Mutating a minibinder against a phage head-tail connector protein

The target is the phage gp6-like head-tail connector protein from Comamonadaceae.

Target sequence: MTIISIEEARHHLRVEPDYPAEQVLPYLEGAESLAQRYLNRRVFATQAELDVARQSMVASLQTAAEARDDALEAARQVADCVAREMLTKQAHAIYADAVAEQRRVARGMVIEPHVRNGILLILGHLDENRETVARGISVADLPMGAIYFLRPSRVDWGI

Starting binder sequence: GEAAELIRLIRRMRREGALTSDQRITARNFIRLLEDSEEETEEGYELRDLIFDALDDILEQVAAAGGDASAFRRILAALRASNRRSRARHQ

Structure prediction before any mutation:
Amino acid sequence: MTIISIEEARHHLRVEPDYPAEQVLPYLEGAESLAQRYLNRRVFATQAELDVARQSMVASLQTAAEARDDALEAARQVADCVAREMLTKQAHAIYADAVAEQRRVARGMVIEPHVRNGILLILGHLDENRETVARGISVADLPMGAIYFLRPSRVDWGI
Amino acid sequence: GEAAELIRLIRRMRREGALTSDQRITARNFIRLLEDSEEETEEGYELRDLIFDALDDILEQVAAAGGDASAFRRILAALRASNRRSRARHQ
Repeated sequence: MTIISIEEARHHLRVEPDYPAEQVLPYLEGAESLAQRYLNRRVFATQAELDVARQSMVASLQTAAEARDDALEAARQVADCVAREMLTKQAHAIYADAVAEQRRVARGMVIEPHVRNGILLILGHLDENRETVARGISVADLPMGAIYFLRPSRVDWGI
Repeated sequence: GEAAELIRLIRRMRREGALTSDQRITARNFIRLLEDSEEETEEGYELRDLIFDALDDILEQVAAAGGDASAFRRILAALRASNRRSRARHQ
């Protein structure tokens, strides 16, 4: 499920209302992902979705901690010391990713018009430069124009 | 309308070497957002001001590189003035 409707995405791209979804969705999803990474926040279409995500944070962290503990126990059973150490590091890394994701949810926001415009601007850029999506998308691929819309809502270590 | 004229201008500027490929793509997308921005609300006026500022930044880059952005700049200034008059009516 995308934050911005495919109908709105098609309109911004100036394509027909029945333009194939598979020609839009990867770029729309890429644009939304890139915008959220730049904002360092999760973006939700509605307040209800944000509220549910925040209400679920404790349970989500508990589930992740249990998965980590299970993975650590499984790693202890591996005889090869190199493999054991790699699996132990992996269990901790996955847990750290889960914690970071929940922090982005905690500082999450409901989509606002400026964030919508930022996502659409990235979408238009990715649609024109489709090779970027095929090779992988990074924050370095963010068009400078998108920052005009996104920066006011960005949460980083220096704010 | 003005959006179509601005699109024609960025195409000409690109052909004449005044715009990079990235600047053309970015400007086109901002013009599309501007064309779609019709709400006469405080939020709408603020968003259009951001678009004007972003386009001005591209035009400053063009001018710094020795390109001719004068026609685009004149239309943009007229649109900004029109937006300010419309905003004053709604306050």

Every complex described here is a computed model, and every binding outcome is a prediction drawn from those models, not a measurement.

What does Leu50His do to the starting binder, which serves as the template until a candidate outranks it? Leu50, on the binder's third helix, rests against the target's Phe149. The candidate scores far below the template. Its model gives no reliable placement on the target, so new contacts cannot be read. A polar ring may be a poor substitute for leucine's nonpolar surface in these surroundings, although that need not hold with different neighbors.

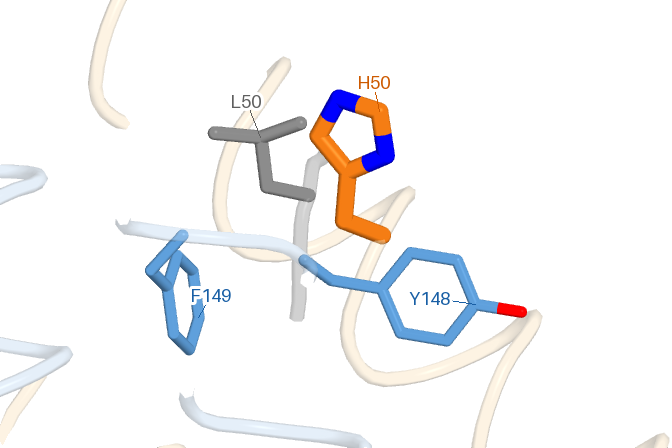
Leu50His is shown near the target's Tyr148 and Phe149, with the old side chain in gray, the new one in orange and target residues in blue. Dashes in these pictures mark polar contacts in a single prediction; the text goes by what most predictions agree on, which may be fewer bonds.

How does the binder respond to Asp36Glu? Asp36, on its second helix, hydrogen bonds to the target's His11 and forms a salt bridge with the target's Arg14. The predicted effect is strongly negative, and the binding arrangement becomes uncertain. Glutamate keeps the charge but adds a carbon, which suggests that the acid must sit at a particular distance from the backbone to meet both partners.

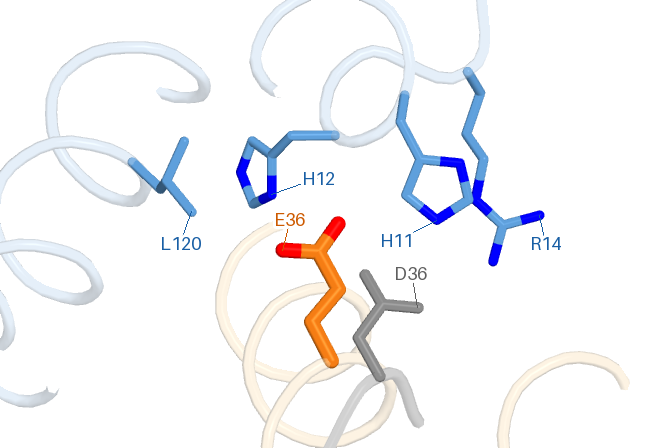
Asp36Glu is shown with the target's His11, His12, Arg14 and Leu120.

What about the reverse exchange next door, Glu35Asp? The binder's Glu35 also forms a salt bridge with the target's Arg14. This candidate ranks about level with the template, and the mutation is not kept. Asp35 still makes the bridge, so this position seems able to reach the flexible arginine with either length of acid.

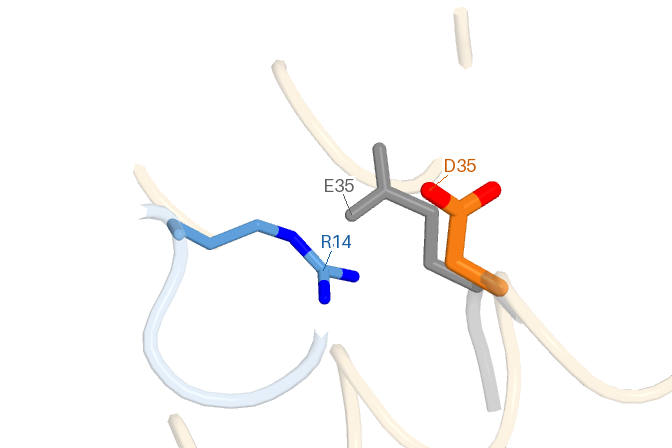
Glu35Asp is shown beside the target's Arg14.

What happens when Arg24Asn, Ile25Gln and Glu43Trp are made together? On the binder's second helix, Arg24 forms a salt bridge with the target's Glu128, and Ile25 lies against that same residue. Glu43, on the third helix, only grazes the target's Pro113. The candidate is a much poorer predicted binder, with no dependable model of how it docks. Losing a positive charge, making a nonpolar contact polar and adding a bulky ring could each contribute, and this comparison cannot separate them.

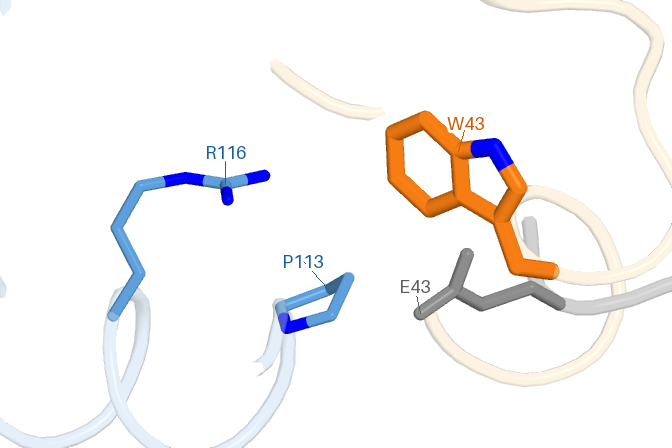
Glu43Trp is shown near the target's Pro113 and Arg116, with the candidate overlaid on the template's pose.

How does Asp36Trp fare, putting a large aromatic group where the binder's aspartate meets the target's His11 and Arg14? It ranks far worse than the template, and the model does not settle on a position for the binder. Tryptophan cannot form a salt bridge, and its bulk probably fits badly in a spot suited to a short acid.

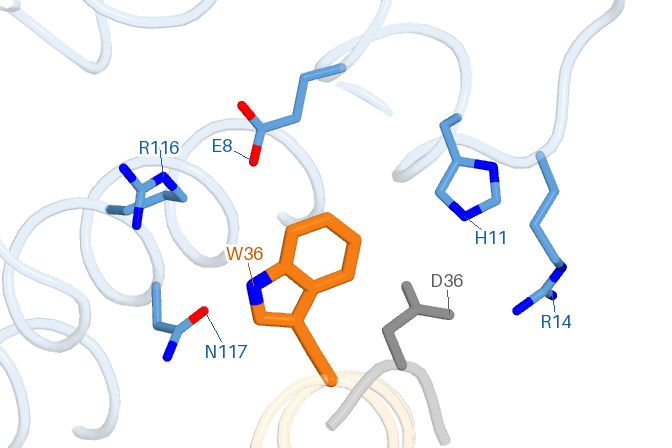
Asp36Trp is shown with the target's Glu8, His11, Arg14, Arg116 and Asn117.

And Asp36Tyr, which offers a hydroxyl in place of the carboxylate that engages the target's His11 and Arg14? This candidate scores far below the template, again without a trustworthy placement. Tyrosine can hydrogen bond, but it is uncharged and holds its hydroxyl much farther out. Taken together, the substitutions at position 36 suggest a need for both negative charge and short reach.

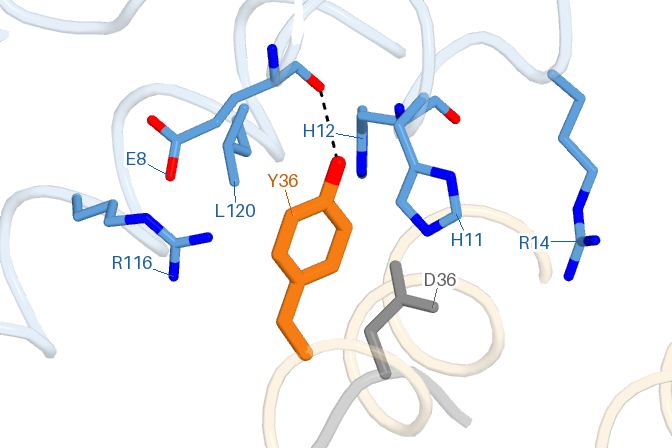
Asp36Tyr is shown among the target's Glu8, His11, His12, Arg14, Arg116 and Leu120.

What is the effect of Arg32Lys? The binder's Arg32, on the second helix, lies against the target's Arg14 despite their like charges, and the two share a hydrogen bond involving the backbone. The predicted effect is strongly negative, leaving the docking in doubt. Arginines can stack their flat guanidinium groups, so one possibility is that lysine keeps the repulsion while losing the shape and hydrogen bonding that offset it.

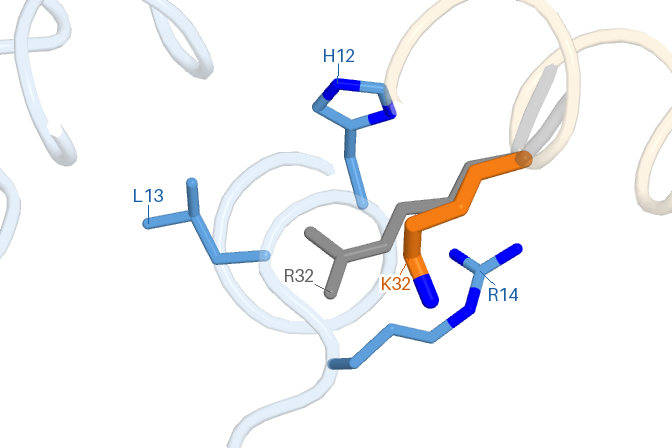
Arg32Lys is shown near the target's His12, Leu13 and Arg14, with the candidate overlaid on the template's pose.

What comes of Ala54Ile? Ala54, on the binder's third helix, sits against the target's Tyr148. The candidate is a much poorer predicted binder and has no well-defined position on the target. Alanine's methyl group may already fill the available space, in which case a branched isoleucine would push the helix away.

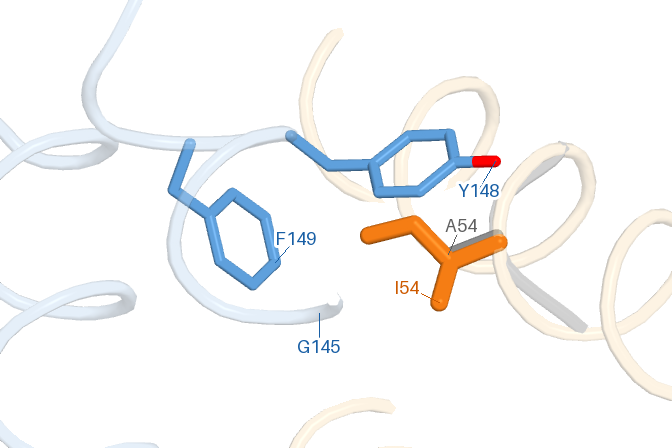
Ala54Ile is shown near the target's Gly145, Tyr148 and Phe149, with the candidate overlaid on the template's pose.

How does Phe30Ile compare? Phe30 extends from the binder's second helix onto a nonpolar patch formed by the target's Leu121, Gly145 and Phe149. The candidate ranks far worse, and its modelled placement is unreliable. Being hydrophobic is apparently not enough here. Isoleucine is shorter and branches next to the backbone, so it may fail to reach into the patch.

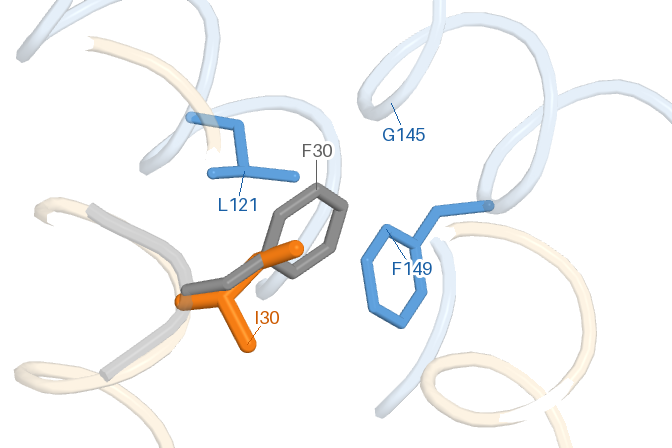
Phe30Ile is shown with the target's Leu121, Gly145 and Phe149.

What does Phe30Tyr do, adding a hydroxyl to the ring that contacts the target's Leu121, Gly145 and Phe149? It scores below the template, though by less than the isoleucine candidate. The model is too uncertain to show new contacts. The ring's shape survives, but the hydroxyl plausibly lacks room or a polar partner in this patch.

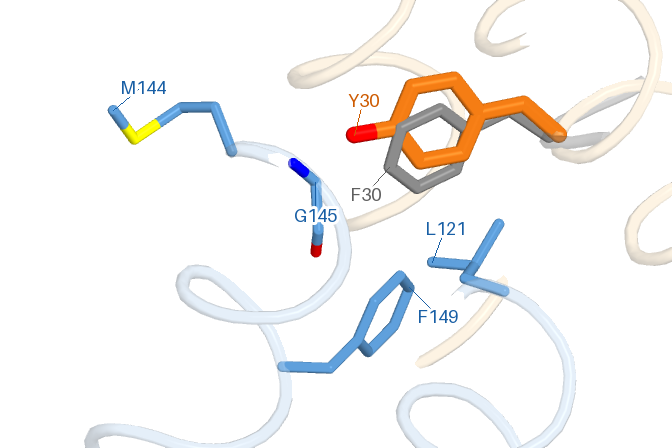
Phe30Tyr is shown with the target's Leu121, Met144, Gly145 and Phe149.

Does Glu43Asp make a difference? The binder's Glu43 just brushes the target's Pro113. The predicted effect is roughly neutral, and the template stays as it is. The shorter Asp43 makes no consistent contact with the target, which suggests that the original touch contributes little.

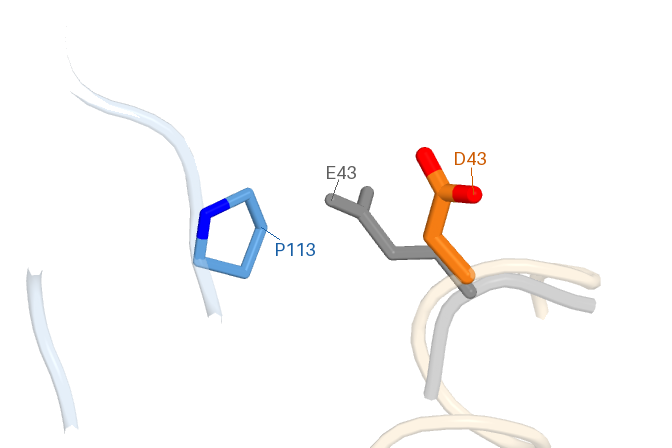
Glu43Asp is shown near the target's Pro113.

What follows from Thr26Ala? Thr26, on the binder's second helix, has only a faint contact with the target's Gly145. The candidate is a better predicted binder and becomes the template. Ala26 now rests against the target's Met144. Removing a polar, branched side chain may let the helix sit more snugly on this nonpolar surface, and alanine also favors helix formation more than threonine does.

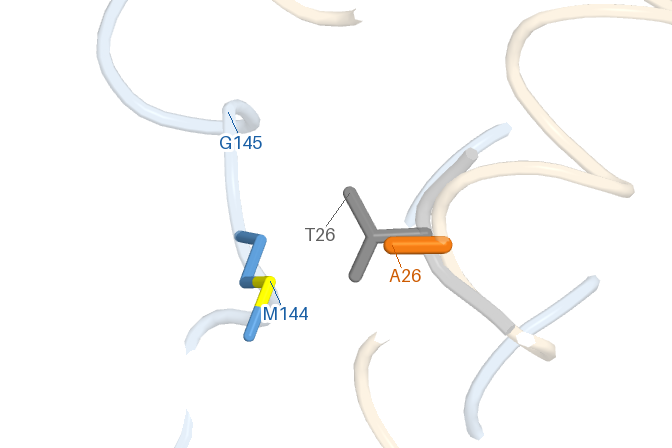
Thr26Ala is shown with the target's Met144 and Gly145.

With Ala26 in place, how does Ile25Asn fare? The binder's Ile25 leans on the target's Glu128. The candidate scores far below the template and cannot be placed on the target with any certainty. Although the partner is charged, the nonpolar stem of its side chain may be what isoleucine uses. Asparagine offers little such surface and is less suited to a helix. The earlier candidate containing the polar Gln25 fits this reading, though it carried other mutations too.

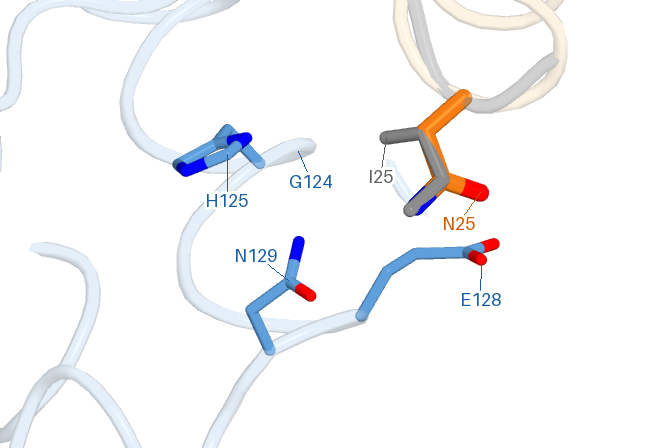
Ile25Asn is shown near the target's Gly124, His125, Glu128 and Asn129, with the candidate overlaid on the template's pose.

What does Phe30Met bring, exchanging the binder's ring on the target's Leu121, Gly145 and Phe149 for a flexible chain? The predicted effect is strongly positive, and this candidate, carrying Ala26 and Met30, becomes the template. Met30 only lightly touches the target's Leu121, Met144 and Gly145, while the binder's Asp57 gains a contact with the target's Tyr148. Such light contacts do not by themselves explain so large a gain. Methionine has reach without isoleucine's branch or tyrosine's hydroxyl, and may let the third helix settle differently.

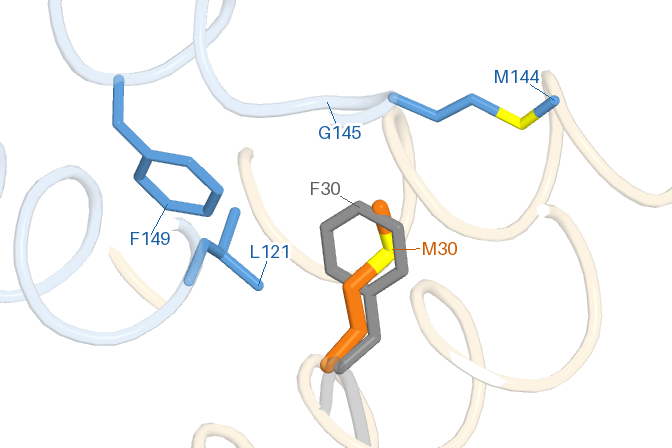
Phe30Met is shown with the target's Leu121, Met144, Gly145 and Phe149.

What happens when Met30Phe, Leu50His and Asp53Leu are combined? In the template, Met30 grazes the target's Leu121, Met144 and Gly145. On the binder's third helix, Leu50 contacts the target's Phe149 and Asp53 contacts its Tyr148. The candidate ranks better, and all three mutations are kept. Phe30 now rests on Leu121, His50 lies against both Tyr148 and Phe149, and Leu53 sits against Tyr148.

Leucine plausibly suits that aromatic ring better than aspartate does, but no single mutation can be credited. Leu50His alone ranked far worse in the starting binder, which also had Phe30, so the difference presumably involves Ala26, Leu53 or both. The value of a side chain can depend on its neighbors.

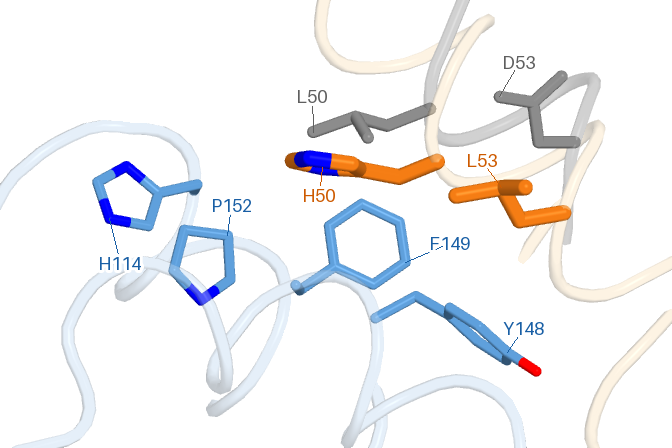
Leu50His and Asp53Leu are shown with the target's His114, Tyr148, Phe149 and Pro152.

This candidate is the best overall. It differs from the starting binder by Thr26Ala, Leu50His and Asp53Leu, is a far better predicted binder, and has a confidently modelled interface.

Final binder sequence: GEAAELIRLIRRMRREGALTSDQRIAARNFIRLLEDSEEETEEGYELRDHIFLALDDILEQVAAAGGDASAFRRILAALRASNRRSRARHQ

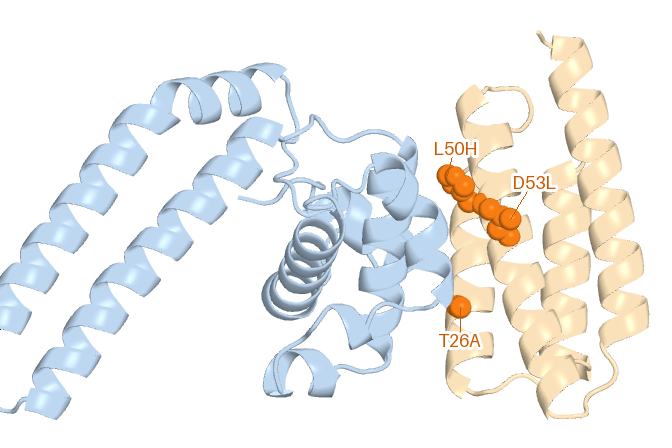
The whole final complex is shown with the target in pale blue, the binder in pale orange and the side chains that differ from the start as orange spheres.

Along the binder's second helix, the predictions favor precise polar contacts. They call for the short acid Asp36 facing the target's His11 and Arg14, and for arginine at 32, while either acid serves at 35. At the target's Glu128 they favor the nonpolar Ile25, with the binder's Arg28 supplying a salt bridge. Between these sites, the binder's Asn29 hydrogen bonds to the target's His12, and Leu33 lies on the target's His12, Asn117, Leu120 and Leu121, although positions 28, 29 and 33 were never varied. Position 26 does better with a small alanine than with threonine, and position 30 with methionine or phenylalanine, depending on its surroundings.

Along the third helix, the predictions favor covering the target's Tyr148 and Phe149. The binder's Leu47, His50 and Leu53 do this together, Asp57 adds a hydrogen bond to Tyr148, and alanine is preferred at 54. Position 43 appears indifferent to the length of its acid. The predictions argue against longer or aromatic side chains at 36, lysine at 32, asparagine at 25, isoleucine or tyrosine at 30, isoleucine at 54, and histidine at 50 without the accompanying mutations.